Biochemist: The target is bacterial holo-[acyl-carrier-protein] synthase, and the binder is a nanobody.

Target sequence: MIHGIGIDTVEISKFKRAMDRWGDKLNARLFTPAELAYCLGQRSPERHLSARFAAKVSFFKALGRNVGYLEVEVAKDASGAPALLSKAIEKGMSVSVSISHDGDLSIAQTVIERAN

Starting nanobody: DVQLVESGGGLVQAGGSLRLSCAASGFFIEDYALYWGRQAPGKGREWVSGINRSTGDTAYAKSVKGRFTISRDNAKNTLYLQMNNLKPEDTALYYCARLDDRNRLRLYWGQGTQVTVSS

How does this first template sit on the target?

Structural biologist: The structures and outcomes here are computed, not measured, so every effect on binding is a prediction. Numbering runs sequentially along each chain, without an antibody scheme.

In CDR1, the Ala33 backbone hydrogen-bonds to target Asp24, while Tyr35 and framework Trp47 cover target Ala34, Leu36 and Ala37. CDR2 lies against target Ala28 and Pro33. In CDR3, Leu99 and Leu107 meet target Leu40, Leu105 reaches target Met19, and Arg104 hydrogen-bonds to the backbone of target Asp20 and Arg21.

Biochemist: What happens to binding when the nanobody carries Asp57Asn + Leu105Thr?

Structural biologist: It is predicted to deteriorate sharply, with no reliable placement on the target. Binder Asp57 only grazes target Pro33, whereas Leu105 nestles among target Lys16, Met19, Pro45 and Glu46. A shorter, polar threonine may fill that space poorly, though either substitution could be responsible.

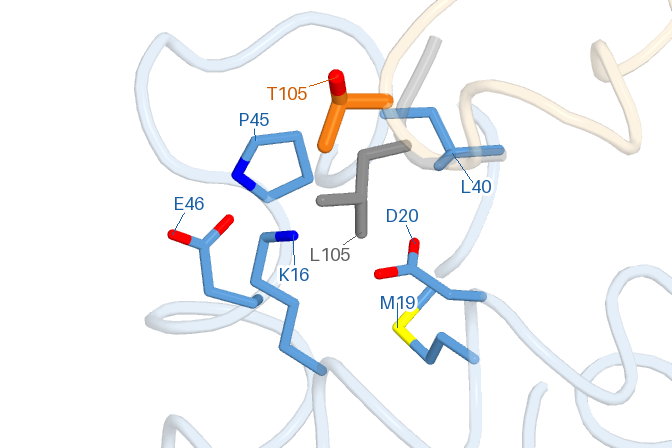
Leu105Thr overlaid on the template's pose, with the old side chain gray, the new one orange, and target residues including Met19 and Pro45 blue. These views use one predicted model apiece and draw its polar contacts as dashes; the text counts only contacts that most of the models share.

Biochemist: How would Ser54Leu fare relative to the template?

Structural biologist: Likely far worse. Binder Ser54 just brushes target Ala28, and with leucine the binding position becomes uncertain. So slight a contact doesn't explain the loss.

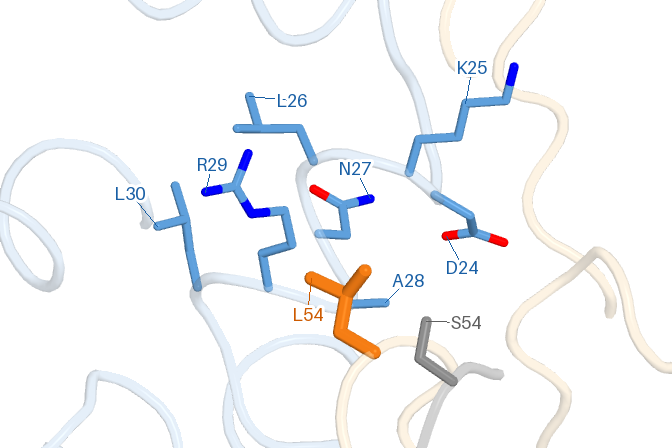
Ser54Leu overlaid on the template's pose, near target Ala28 and Arg29.

Biochemist: Would Asn52Leu + Ala59Val hurt the binder's grip?

Structural biologist: Yes, predicted binding weakens greatly, and no dependable complex emerges. Binder Asn52 hydrogen-bonds to the backbone of target Ala28, which a leucine side chain cannot do. Binder Ala59 rests against target Pro33 and Ala34, where branched valine might also crowd the fit.

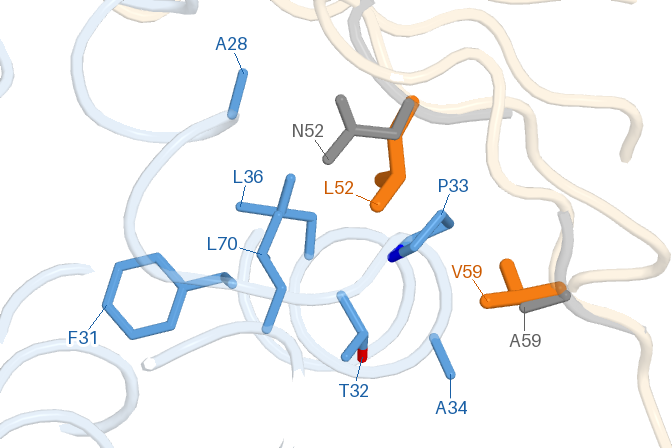
Asn52Leu + Ala59Val overlaid on the template's pose, near target Ala28, Pro33 and Ala34.

Biochemist: What happens with Ala33Val + Leu105Asp?

Structural biologist: Modelled binding falls steeply, leaving the interface unresolved. Aspartate would replace the binder's nonpolar Leu105 with a negative charge near target Glu46, a plausible penalty. Valine adds branching beside the backbone bond to target Asp24 and may contribute too.

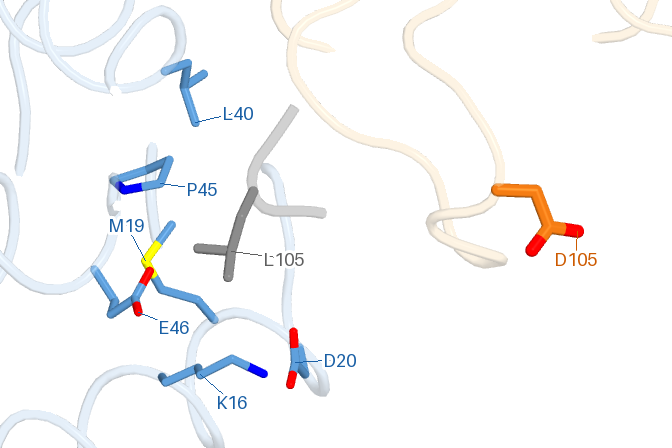
Leu105Asp overlaid on the template's pose, near target Met19 and Glu46.

Biochemist: How would Asn52Asp + Leu107Ile compare with the template?

Structural biologist: Likely much worse, with no settled orientation. Unlike binder Asn52, aspartate has no side-chain hydrogen-bond donor to offer the backbone of target Ala28. Isoleucine could also alter the fit against target Leu40, and the effects can't be separated.

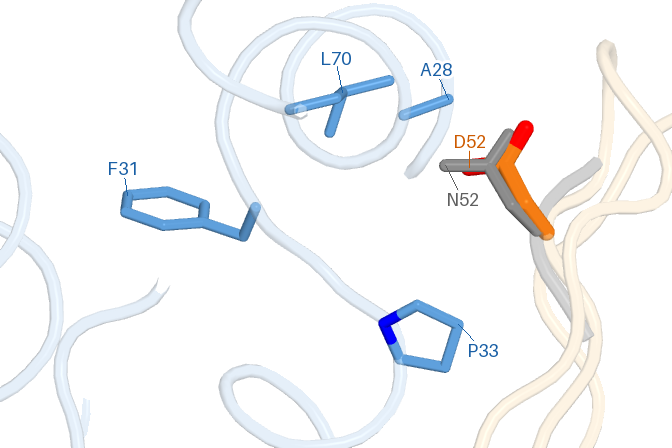
Asn52Asp overlaid on the template's pose, near target Ala28 and Pro33.

Biochemist: Would Ala33Ser + Asp101Ser loosen the grip?

Structural biologist: Yes, a large loss is predicted, and the candidate can't be placed reliably. The contacts don't say why: serine retains the backbone that bonds to target Asp24, and binder Asp101 has no consistent partner on the target.

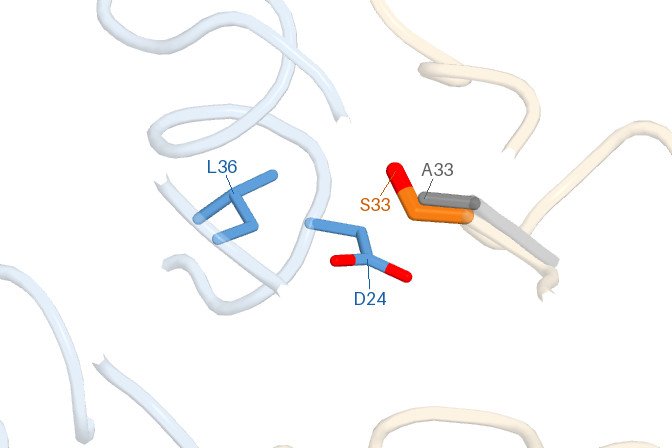
Ala33Ser overlaid on the template's pose, near target Asp24 and Leu36.

Biochemist: What does Gly50Trp + Leu105Tyr do to binding?

Structural biologist: It is expected to deteriorate badly, with no trustworthy arrangement. Binder Gly50 skims target Pro33, and Leu105 fits against target Met19 and Pro45. Either site might lack room for an aromatic ring.

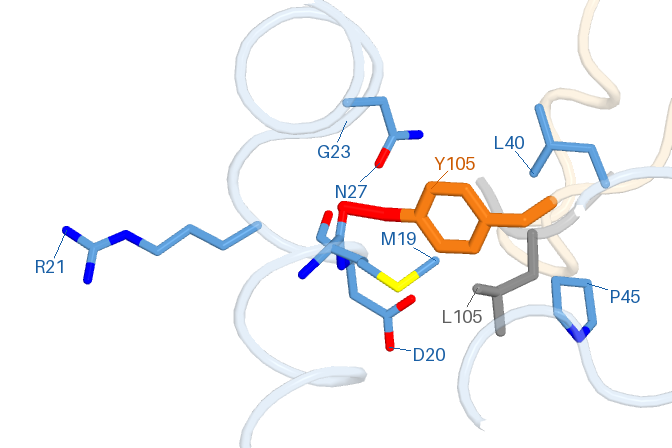
Leu105Tyr with target Met19, Asp20 and Pro45.

Biochemist: Were the binder to carry Ala33Ser alone, how would it fare?

Structural biologist: Likely better, and this candidate becomes the template. Ser33 keeps the backbone bond to target Asp24. Binder Tyr35 gains contact with target Pro33, while binder Asn52 loses its packing against target Ala28. The hydroxyl shows no new bond, so a subtle repositioning may account for the gain. The result also implicates Asp101Ser in the earlier pair's loss, perhaps through the shape of CDR3.

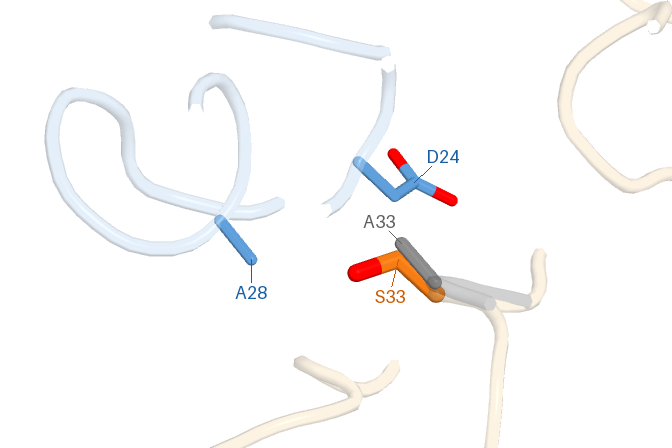
Ala33Ser with target Asp24 and Ala28.

Biochemist: Would Gly50Gln + Asp57Leu hurt this new template's grip?

Structural biologist: Yes, computed binding is far weaker and the geometry doubtful. Both original binder residues lie at the edge of target Pro33. Glutamine may need space that glycine leaves free, but these faint contacts don't identify a cause.

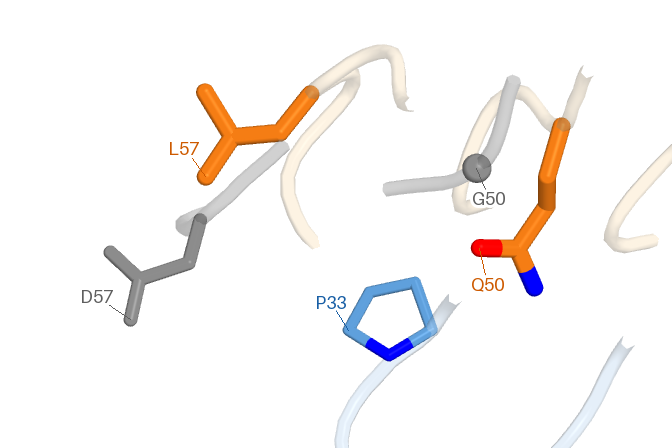
Gly50Gln + Asp57Leu with target Pro33.

Biochemist: What happens when the binder carries Ser33Tyr?

Structural biologist: Predicted binding drops heavily, with no clear docking position. Binder Ser33 sits close enough for its backbone to bond to target Asp24, so a bulky ring may push the surfaces apart.

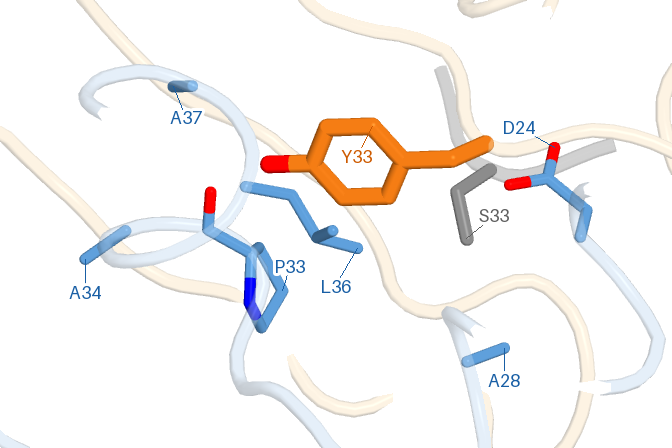
Ser33Tyr overlaid on the template's pose, near target Asp24, Ala28 and Leu36.

Biochemist: How would Tyr32His + Arg106Met fare against the template?

Structural biologist: Likely far worse, and its interface is uncertain. Binder Arg106 lies against target Pro45 and hydrogen-bonds to the backbone of target Gln42 and Arg43, bonds that methionine's side chain can't supply. Binder Tyr32 only brushes target Asp24, but its replacement could matter as well.

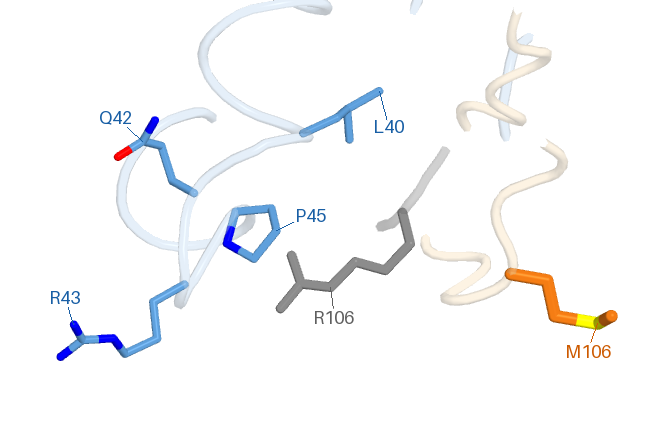
Arg106Met overlaid on the template's pose, near target Gln42, Arg43 and Pro45.

Biochemist: Would Arg53Gly weaken the hold?

Structural biologist: Yes, severely in the prediction, which offers no firm placement. Binder Arg53 stretches across target Asp24, Lys25 and Ala28. Glycine removes that surface and a positive charge near the aspartate, and may make CDR2 floppier.

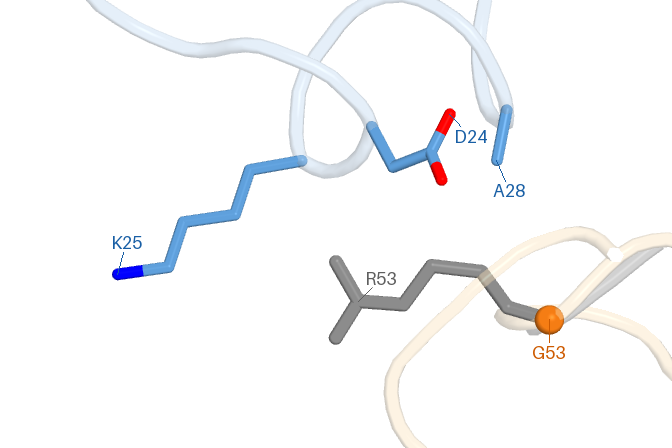
Arg53Gly overlaid on the template's pose, near target Asp24, Lys25 and Ala28.

Biochemist: What happens with Leu105Tyr by itself?

Structural biologist: Binding is expected to deteriorate greatly, without a convincing complex. Here the loss belongs to binder position 105 alone. The patch formed by target Lys16, Met19, Pro45 and Glu46 seems to suit leucine's compact branch better than a long, flat ring.

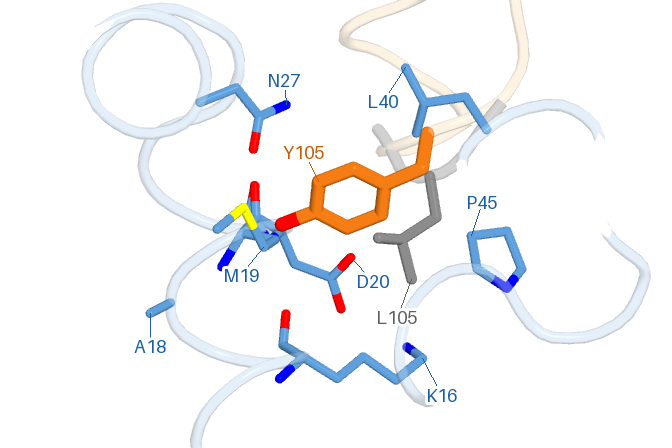
Leu105Tyr overlaid on the template's pose, near target Lys16, Met19 and Pro45.

Biochemist: Were the binder to carry Ser33Asn + Ser54Leu, how would it compare?

Structural biologist: Likely far better, and both substitutions join the template. Asn33 keeps the backbone bond to target Asp24 and adds side-chain hydrogen bonding and packing there. Where Ser54 hardly reaches target Ala28, Leu54 lays nonpolar surface against both Ala28 and Arg29. Binder Asn52 regains its packing against target Ala28, although binder Tyr35 loses target Pro33 and binder Arg106 loses its bond to target Gln42.

Leu54 fares badly alongside Ala33, so it may depend on Asn33 anchoring the binder. No candidate isolates Asn33, so the credit belongs to the pair.

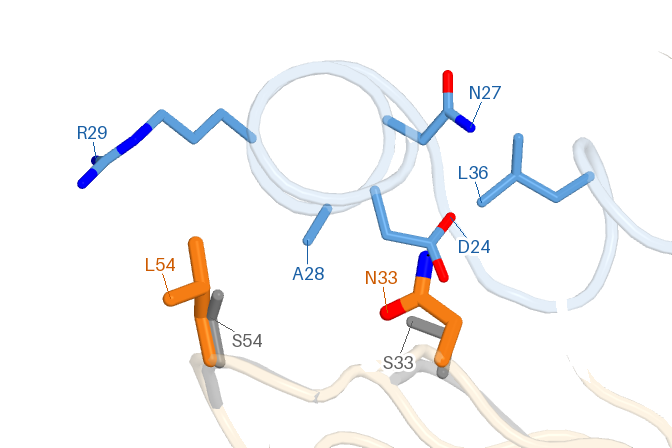
Ser33Asn + Ser54Leu with target Asp24, Ala28 and Arg29.

Biochemist: Would Leu105Arg hurt that template's grip?

Structural biologist: Yes, modelled binding weakens drastically and the orientation becomes unclear. Arginine could in principle pair with target Glu46, but it would also bring positive charge near target Lys16 and give up leucine's nonpolar fit against target Met19 and Pro45. Those costs seem to dominate.

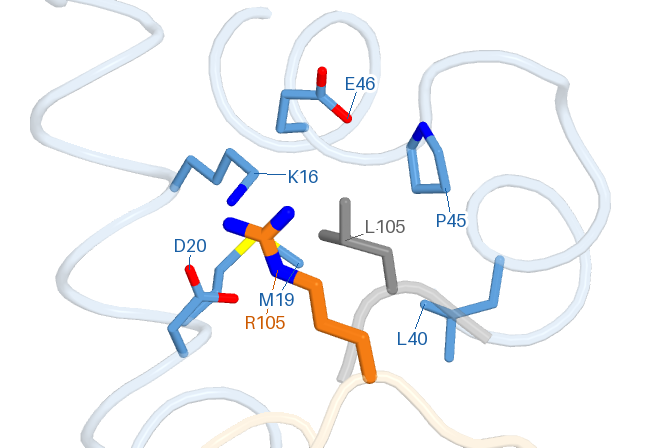
Leu105Arg overlaid on the template's pose, near target Lys16, Met19 and Glu46.

Biochemist: What does Asn33Tyr + Tyr35Val do to binding?

Structural biologist: A steep decline is predicted, with no well-defined interface. The binder gives up the amide that bonds to target Asp24 and the ring covering target Leu36 and Ala37. Tyrosine at 33 is already unfavorable alone, so valine's share is unknown.

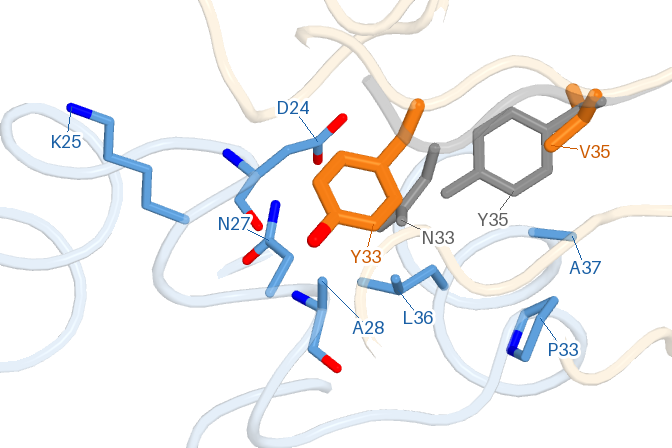
Asn33Tyr + Tyr35Val overlaid on the template's pose, near target Asp24, Leu36 and Ala37.

Biochemist: How would Asn33Gln fare relative to the template?

Structural biologist: Likely much worse, and its position on the target is unreliable. Glutamine keeps the amide but adds a methylene, which may carry it past target Asp24 or crowd the site. Length appears to matter along with chemistry.

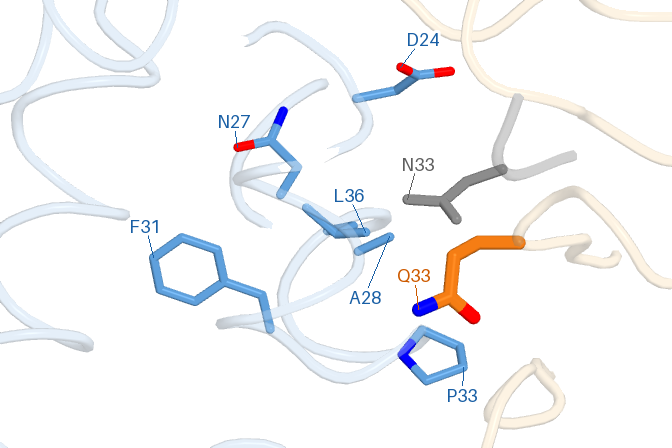
Asn33Gln with target Asp24, Asn27 and Ala28.

Biochemist: Which design comes out best overall?

Structural biologist: The starting nanobody with Ala33Asn + Ser54Leu. It is predicted to bind far better than the start, through a confidently modelled interface.

Its sequence: DVQLVESGGGLVQAGGSLRLSCAASGFFIEDYNLYWGRQAPGKGREWVSGINRLTGDTAYAKSVKGRFTISRDNAKNTLYLQMNNLKPEDTALYYCARLDDRNRLRLYWGQGTQVTVSS

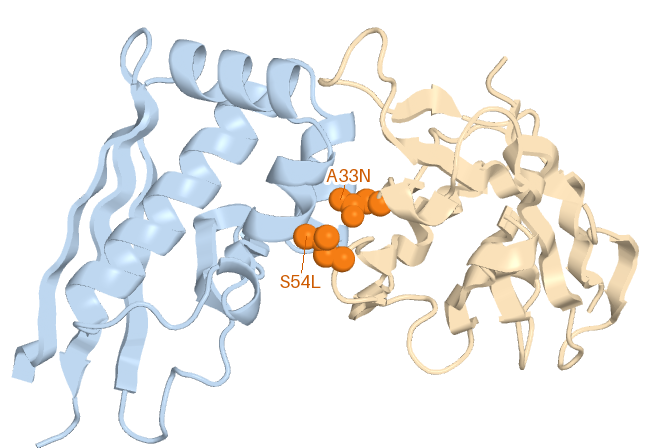
The whole final complex, with the target pale blue, the binder pale orange, and the Ala33Asn + Ser54Leu side chains as orange spheres.

Biochemist: So what does this target want from a binder?

Structural biologist: The predictions favor a short amide at binder position 33 to hydrogen-bond with target Asp24, paired with leucine at 54 against target Ala28 and Arg29. They also favor keeping the long Arg53 across target Asp24 and Ala28, and the nonpolar Leu105 against target Met19 and Pro45.

Around these, binder Asn52 and Arg104 supply hydrogen bonds to the target's backbone. Aromatic Tyr35 and Trp47 and small Ala59 cover the target helix around Ala34 and Ala37, while binder Leu99 and Leu107 meet target Leu40. None of these is varied alone, so their roles rest mainly on modelled contacts.

The predictions argue against tyrosine or glutamine at binder position 33, glycine at 53, tyrosine or arginine at 105, and Leu54 introduced by itself. Paired substitutions suggest, less firmly, keeping position 50 small, keeping polar residues out of 105, and retaining Arg106 and Asp101, even though that aspartate makes no steady contact with the target.